Q: The target is a DUF296 domain-containing protein: MKHRIDKNFIIAKLDKDEDLMFQLENLAVLYNINAGIILTGIGMLKNFEVGYFNGSNYDSININERYELVSMHGSITKNEPRLHIHVGLASPKKELIGGHLIRATVDPLVELTILKIDGSFSRVYNPETNLKEFDPVI

The starting nanobody, numbered sequentially along its chain, is: QVQLQESGGGLVQAGGSLRLSCAVSGILSSFSGVYWYRQAPGKQRELVAIIYSLGNTAYADSAKGRFTISRDNTKNTVYLQMDNLKPEDTAVYYCNAYTPLDAYWGQGTQVTVSS

A: All structures and binding effects discussed here are computed predictions, and nothing has been measured.

Q: What does Leu101Gln do? This CDR3 leucine rests against target Phe53 and Tyr58.

A: Predicted affinity rises, and this mutant becomes the best design so far. Gln101 hydrogen-bonds to the backbone of target Ser56 and Asn130 and lies against Tyr125 and Asn130. Its amide probably helps by reaching polar groups that leucine cannot bond with.

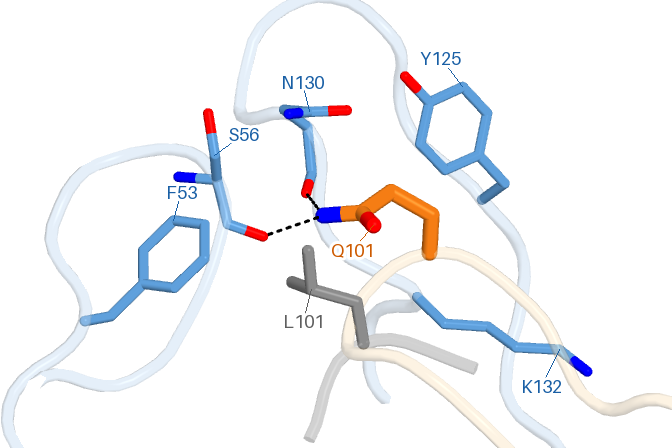
Leu101Gln near target Phe53, Ser56, Tyr125 and Asn130, with the old side chain gray, the new one orange and target residues blue. In every panel, a dashed line is a polar contact in that particular model; only those that persist from model to model count as bonds in the text.

Q: Building on that, what about Ala58Ile in CDR2, where alanine touches target Asp19 and Phe22?

A: Predicted binding is greatly reduced, and the model finds no reliable placement for the nanobody. The site may be too tight for a branched side chain.

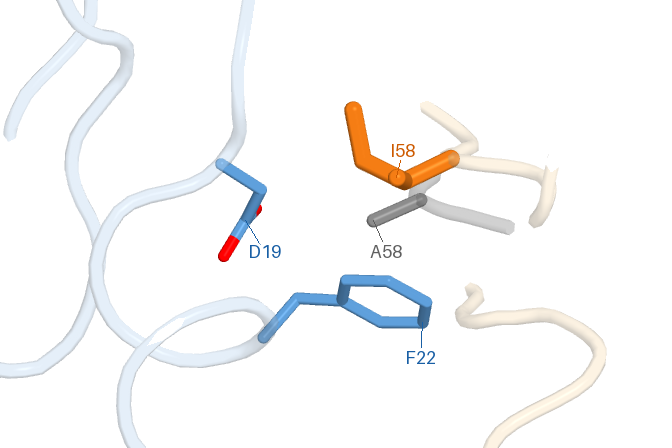
Ala58Ile beside target Asp19 and Phe22.

Q: And Gln101Met, replacing the glutamine that bonds to target Ser56 and Asn130?

A: This mutant is expected to be a weaker binder. Methionine settles against target Phe53, Ser56 and Tyr58, but that contact apparently does not repay the lost hydrogen bonds.

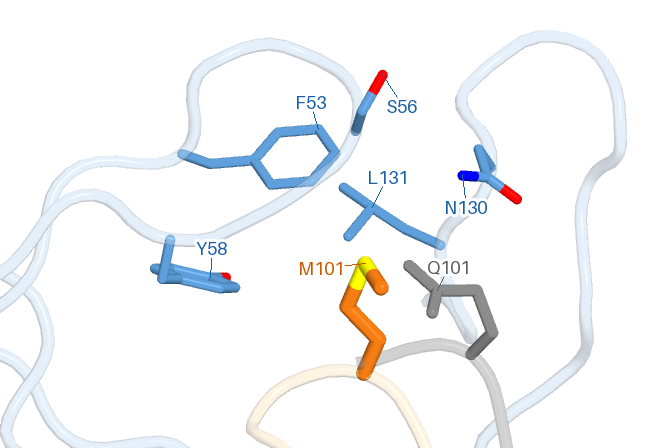
Gln101Met among target Phe53, Ser56, Tyr58 and Asn130.

Q: Tyr59 in CDR2 only grazes target Phe22. How does Tyr59Trp fare?

A: Predicted binding is essentially unchanged, so tyrosine stays. The larger ring also just skims Phe22, suggesting that this position lies at the interface's edge.

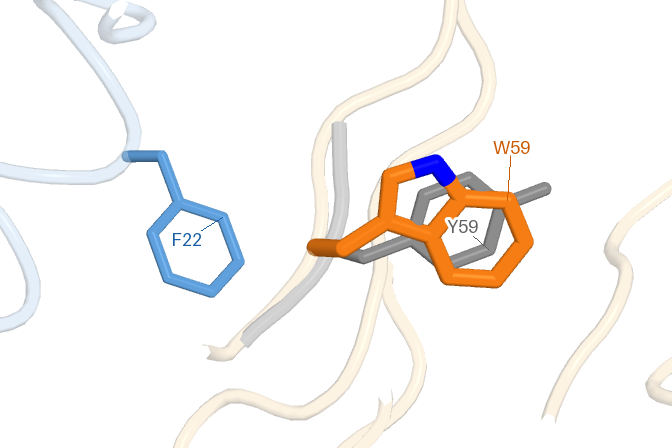
Tyr59Trp near target Phe22.

Q: Suppose Leu54Lys, Asn56Ser and Ala58Phe in CDR2 come with Gln101Asn. On the target, Leu54 touches Asn62, Asn56 brushes Arg103, Ala58 meets Asp19 and Phe22, and Gln101 bonds to the backbone.

A: Predicted affinity falls sharply, with no dependable bound structure to inspect. Crowding at binder position 58 would fit the isoleucine result, but no single replacement can be blamed.

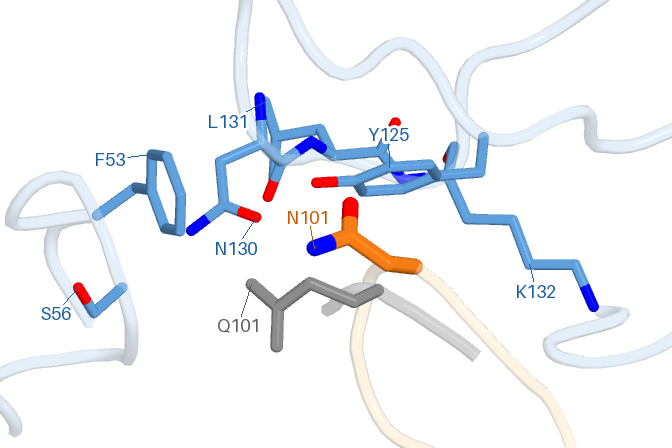
Gln101Asn, overlaid on the earlier pose near target Ser56, Asn130 and Lys132.

Q: What about Ser32Thr in CDR1, where serine hardly reaches target Ile102?

A: Predicted affinity holds about level, and serine is retained. Threonine does lean on Ile102, but the added contact seems to be worth little.

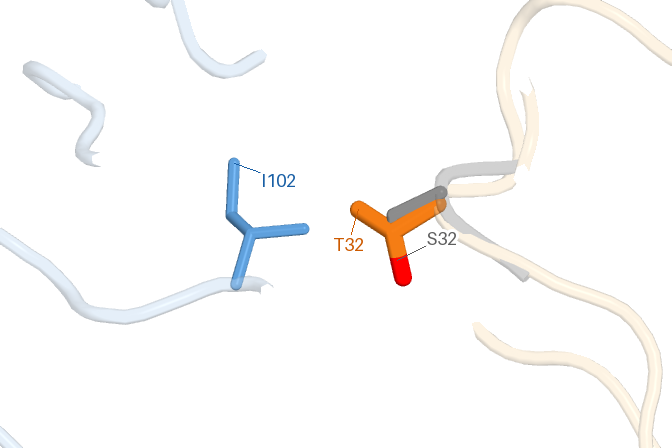
Ser32Thr next to target Ile102.

Q: How do Asn56Ser, Tyr98Arg, Gln101Asn and Ala103Ser do together? Asn56 brushes target Arg103, while in CDR3 Tyr98 meets target Pro81, Gln101 makes its backbone bonds and Ala103 touches target Glu80.

A: By the model, this mutant is less likely to bind. Binder Ser56 stays peripheral, Arg98 forms a salt bridge with target Glu25, and Ser103 hydrogen-bonds to target Glu80. Asn101 keeps the bond to target Asn130 but loses the one to target Ser56, and binder Pro100 loses its backbone bond to target Lys132. Those losses may outweigh the gains.

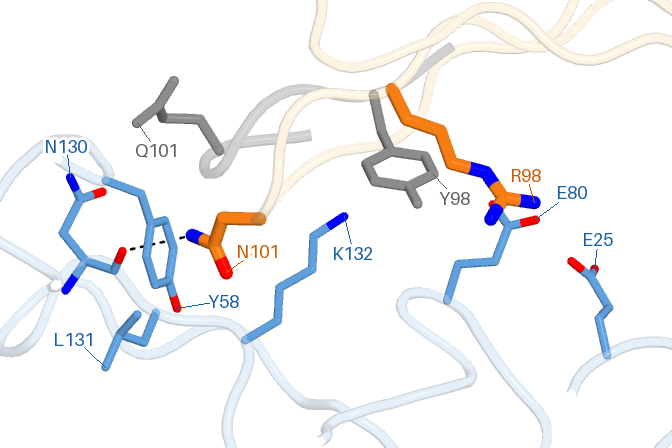
Gln101Asn and Tyr98Arg with target Glu25, Asn130, Leu131 and Lys132.

Q: And Gln101Asn alone, shortening the side chain that reaches target Ser56 and Asn130?

A: It is expected to be a much weaker binder. Asparagine bonds to the backbone of target Asn130 and Lys132 and touches Leu131, while contacts elsewhere with target Phe22, Phe53 and Pro81 are lost. The shorter amide may draw the loop out of position. The other replacements in the previous mutant apparently soften this loss.

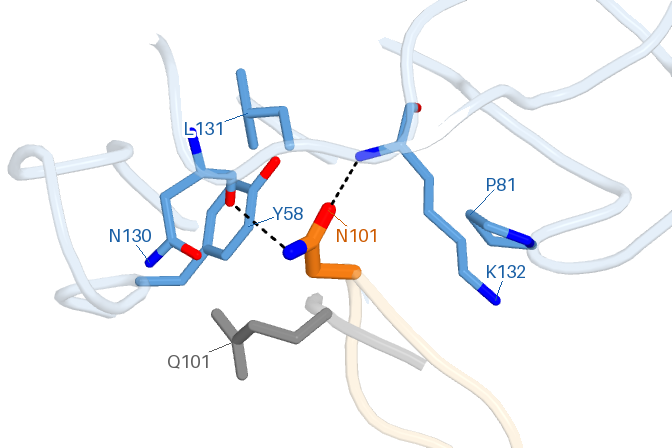
Gln101Asn near target Asn130, Leu131 and Lys132.

Q: Asn96 in CDR3 makes only faint contact with target Glu80. What happens with Asn96Lys?

A: Predicted binding is improved, and Lys96 joins Gln101 in the best design so far. Lysine lies along Glu80 and forms a salt bridge with it, so its length and positive charge probably suit this acidic patch.

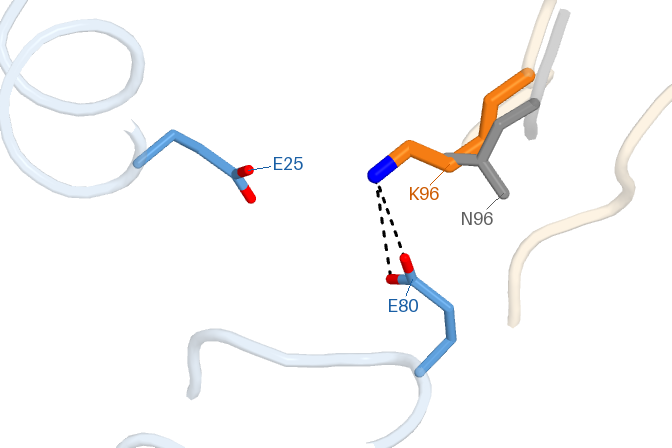
Asn96Lys with target Glu25 and Glu80.

Q: What of Ile50Tyr, Ala58Gly, Tyr98Arg and Asp102Phe? In CDR2, Ile50 touches target Phe22 and Ala58 target Asp19 and Phe22. In CDR3, Tyr98 now just skims the target, and Asp102 pairs with target Lys132.

A: Predicted affinity falls steeply. The nanobody shifts, with Tyr50 hydrogen-bonding to target Asp17 and Thr105 and Gly58 making no lasting contact. Arg98 pairs with target Glu25, and Phe102 rests on target Tyr125, Asn130 and Lys132. The shift and the lost Lys132 salt bridge are both plausible causes.

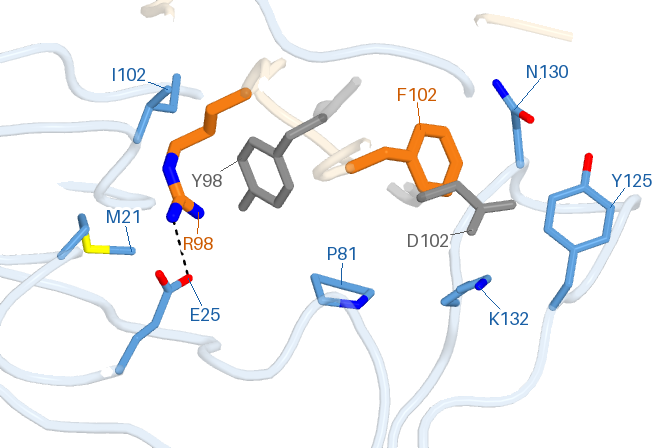
Asp102Phe and Tyr98Arg with target Glu25, Tyr125, Asn130 and Lys132.

Q: Consider Ser32Asp, Gly33Ala, Ala58Ser and Gln101Gly. Ser32 grazes target Ile102, its neighbor Gly33 has no stable partner, and Ala58 meets target Asp19 and Phe22. Gln101 now touches target Phe53 and Tyr58 besides making its backbone bonds.

A: This mutant is far less likely to bind, by the model. Ser58 adds a hydrogen bond to target Asp19 and Ala33 remains unengaged, but Asp32 sits near the negative charge of target Glu49, and Gly101 gives up glutamine's bonds. Repulsion and a looser CDR3 could both contribute.

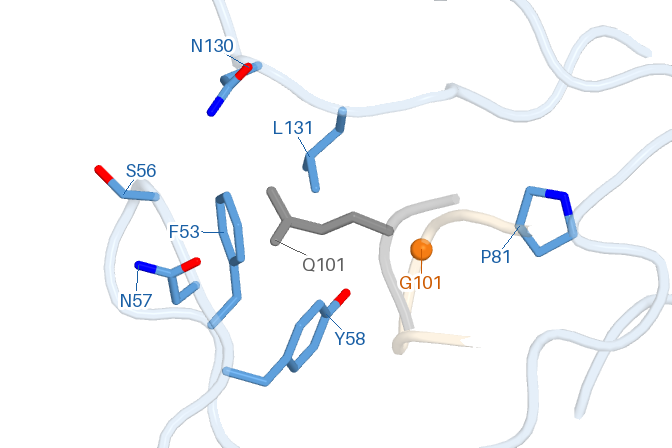
Gln101Gly among target Phe53, Ser56, Tyr58 and Asn130.

Q: Tyr52 in CDR2 hydrogen-bonds to target Asp19 and lies against Asp19 and Arg103. What does Tyr52Phe do?

A: Predicted binding is strongly reduced. The ring keeps both neighbors, but the hydrogen bond disappears with the hydroxyl, which suggests that this bond is an important anchor.

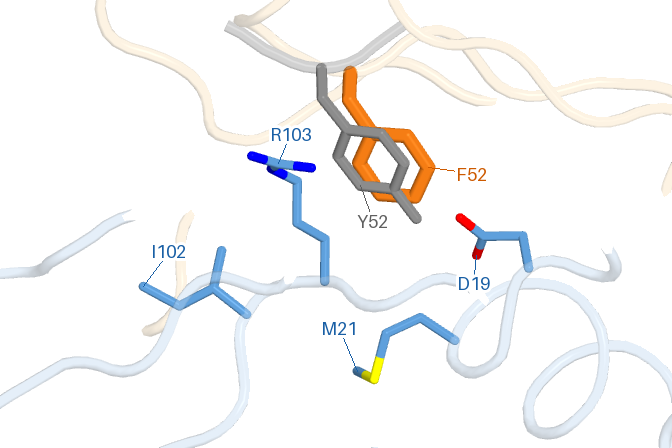
Tyr52Phe beside target Asp19 and Arg103.

Q: How about Leu54Thr, Tyr59Val, Pro100Tyr and Ala103Lys? On the target, Leu54 touches Asn62, Tyr59 grazes Phe22, CDR3's Pro100 nestles against Tyr58, His100 and Ile102, and Ala103 meets Glu80.

A: A much weaker binder is expected, and the model cannot settle on a complex. Replacing the compact, rigid proline might disturb CDR3, but there are no contacts to confirm that.

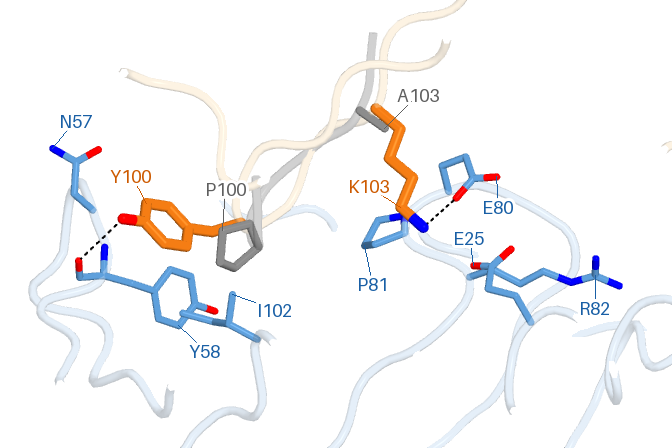
Pro100Tyr and Ala103Lys with target Tyr58, Glu80, Arg82 and Ile102.

Q: And Ser32Met, Ser53Asp, Asn56Phe and Ala103Tyr? Ser32 lightly touches target Ile102, CDR2's Ser53 target Glu49, and Asn56 target Asn47 and Arg103, while Ala103 rests on target Glu80.

A: Predicted affinity falls. On the target, Met32 gains Tyr58 and Ile102, Phe56 covers Asn47 and Arg103, and Tyr103 meets Glu80 and Pro81. However, Asp53 approaches the like-charged Glu49, and binder Pro100 leaves target His100 and Ile102, which may outweigh the added contact.

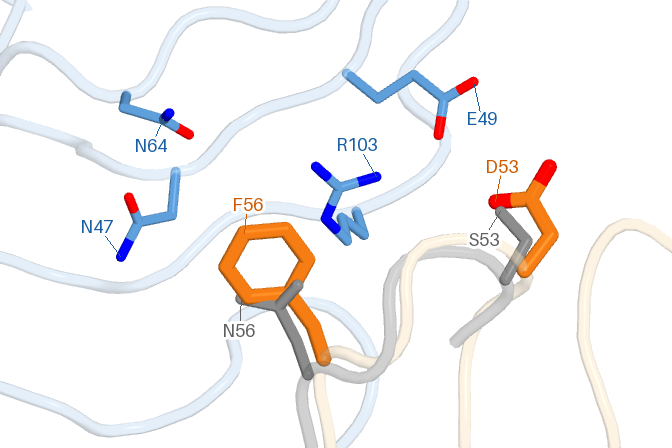
Asn56Phe and Ser53Asp near target Asn47, Glu49 and Arg103.

Q: What about Ser32Tyr, Ile50Leu, Leu54Glu and Tyr98Phe? On the target, Ser32 grazes Ile102, Ile50 touches Phe22, Leu54 meets Asn62, and Tyr98 skims Pro81, Leu83 and His100.

A: This mutant is expected to be a stronger binder, and all four replacements enter the best design so far. Tyr32 lies on target Ile102 and Leu50 on target Phe22, while Glu54 and Phe98 make little or no contact. Binder Tyr35 now engages target Phe22 and Glu25, and binder Leu47 reaches target Asn26. A better overall fit may be responsible, though no replacement can be singled out.

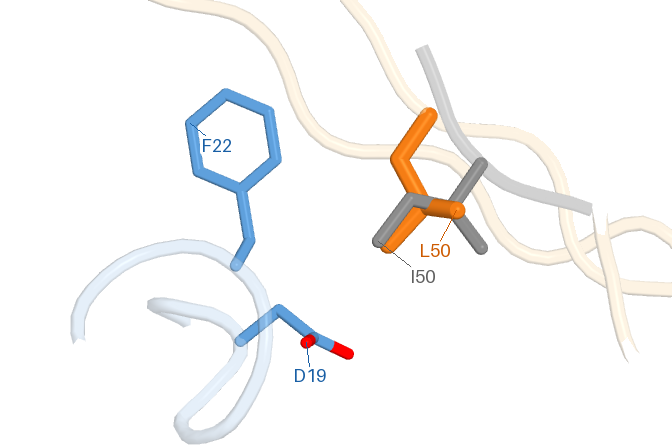
Ile50Leu beside target Asp19 and Phe22.

Q: From there, what do Leu50Tyr, Tyr52Trp, Asn56Asp and Tyr59Ser do? Leu50 touches target Phe22, Tyr52 bonds to target Asp19, and Asn56 and Tyr59 brush target Arg103 and Phe22, respectively.

A: Predicted binding is severely reduced, and no trustworthy pose emerges. Losing the Tyr52 hydroxyl would fit the phenylalanine result, though the extra bulk in CDR2 could also matter.

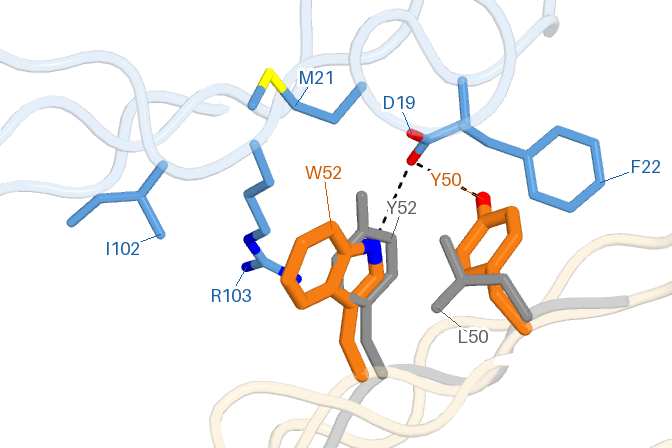
Tyr52Trp and Leu50Tyr with target Asp19, Phe22 and Arg103.

Q: What about Gln101Leu? In the best design so far, Gln101 touches target Leu131 and has a backbone hydrogen bond with target Lys132.

A: Predicted affinity is about the same, so glutamine stays. Leucine returns to target Phe53 and Tyr58, and binder Pro100 regains target Ile102. Glutamine no longer bonds to target Ser56 and Asn130 in this design, which may explain why its earlier advantage has faded.

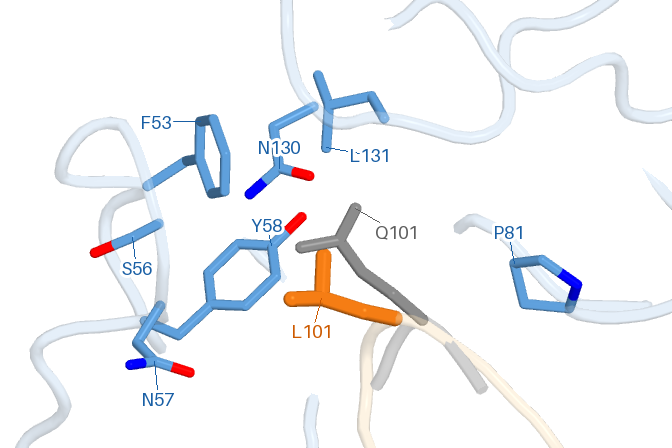
Gln101Leu among target Phe53, Tyr58, Asn130 and Leu131.

Q: Which design is best overall?

A: The one carrying Ser32Tyr, Ile50Leu, Leu54Glu, Asn96Lys, Tyr98Phe and Leu101Gln. Its predicted binding is far better than that of the start, and its interface is modelled with confidence: QVQLQESGGGLVQAGGSLRLSCAVSGILSSFYGVYWYRQAPGKQRELVALIYSEGNTAYADSAKGRFTISRDNTKNTVYLQMDNLKPEDTAVYYCKAFTPQDAYWGQGTQVTVSS

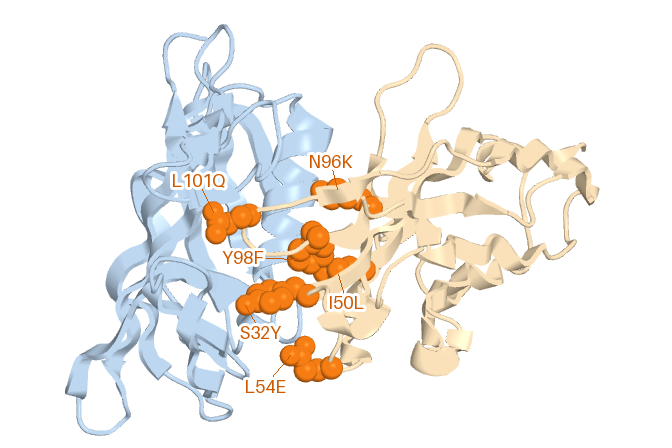
The final complex, with the target pale blue, the binder pale orange and side chains that differ from the start as orange spheres.

Q: So what does this target want from a binder?

A: The predictions favor a close fit around target Phe22, supplied by binder Tyr35, Leu47, Leu50 and a small Ala58, with polar anchors alongside. The best supported anchors are the Tyr52 hydroxyl on target Asp19 and the positive Lys96, which finally pairs with both target Glu25 and Glu80. Binder Tyr37 also bonds to target Glu25, and Asp102 pairs with target Lys132, while Tyr32 and Pro100 cover target Ile102 and Tyr58, respectively, though none of these four is tested alone. At binder position 101, glutamine is favored, with leucine matching it in the final setting.

The predictions argue against bulk at binder position 58, removing the hydroxyl at 52, and asparagine or methionine at 101. More tentatively, they disfavor acidic residues at binder positions 32 and 53, near target Glu49. Extra contact at the rim does not by itself raise predicted affinity.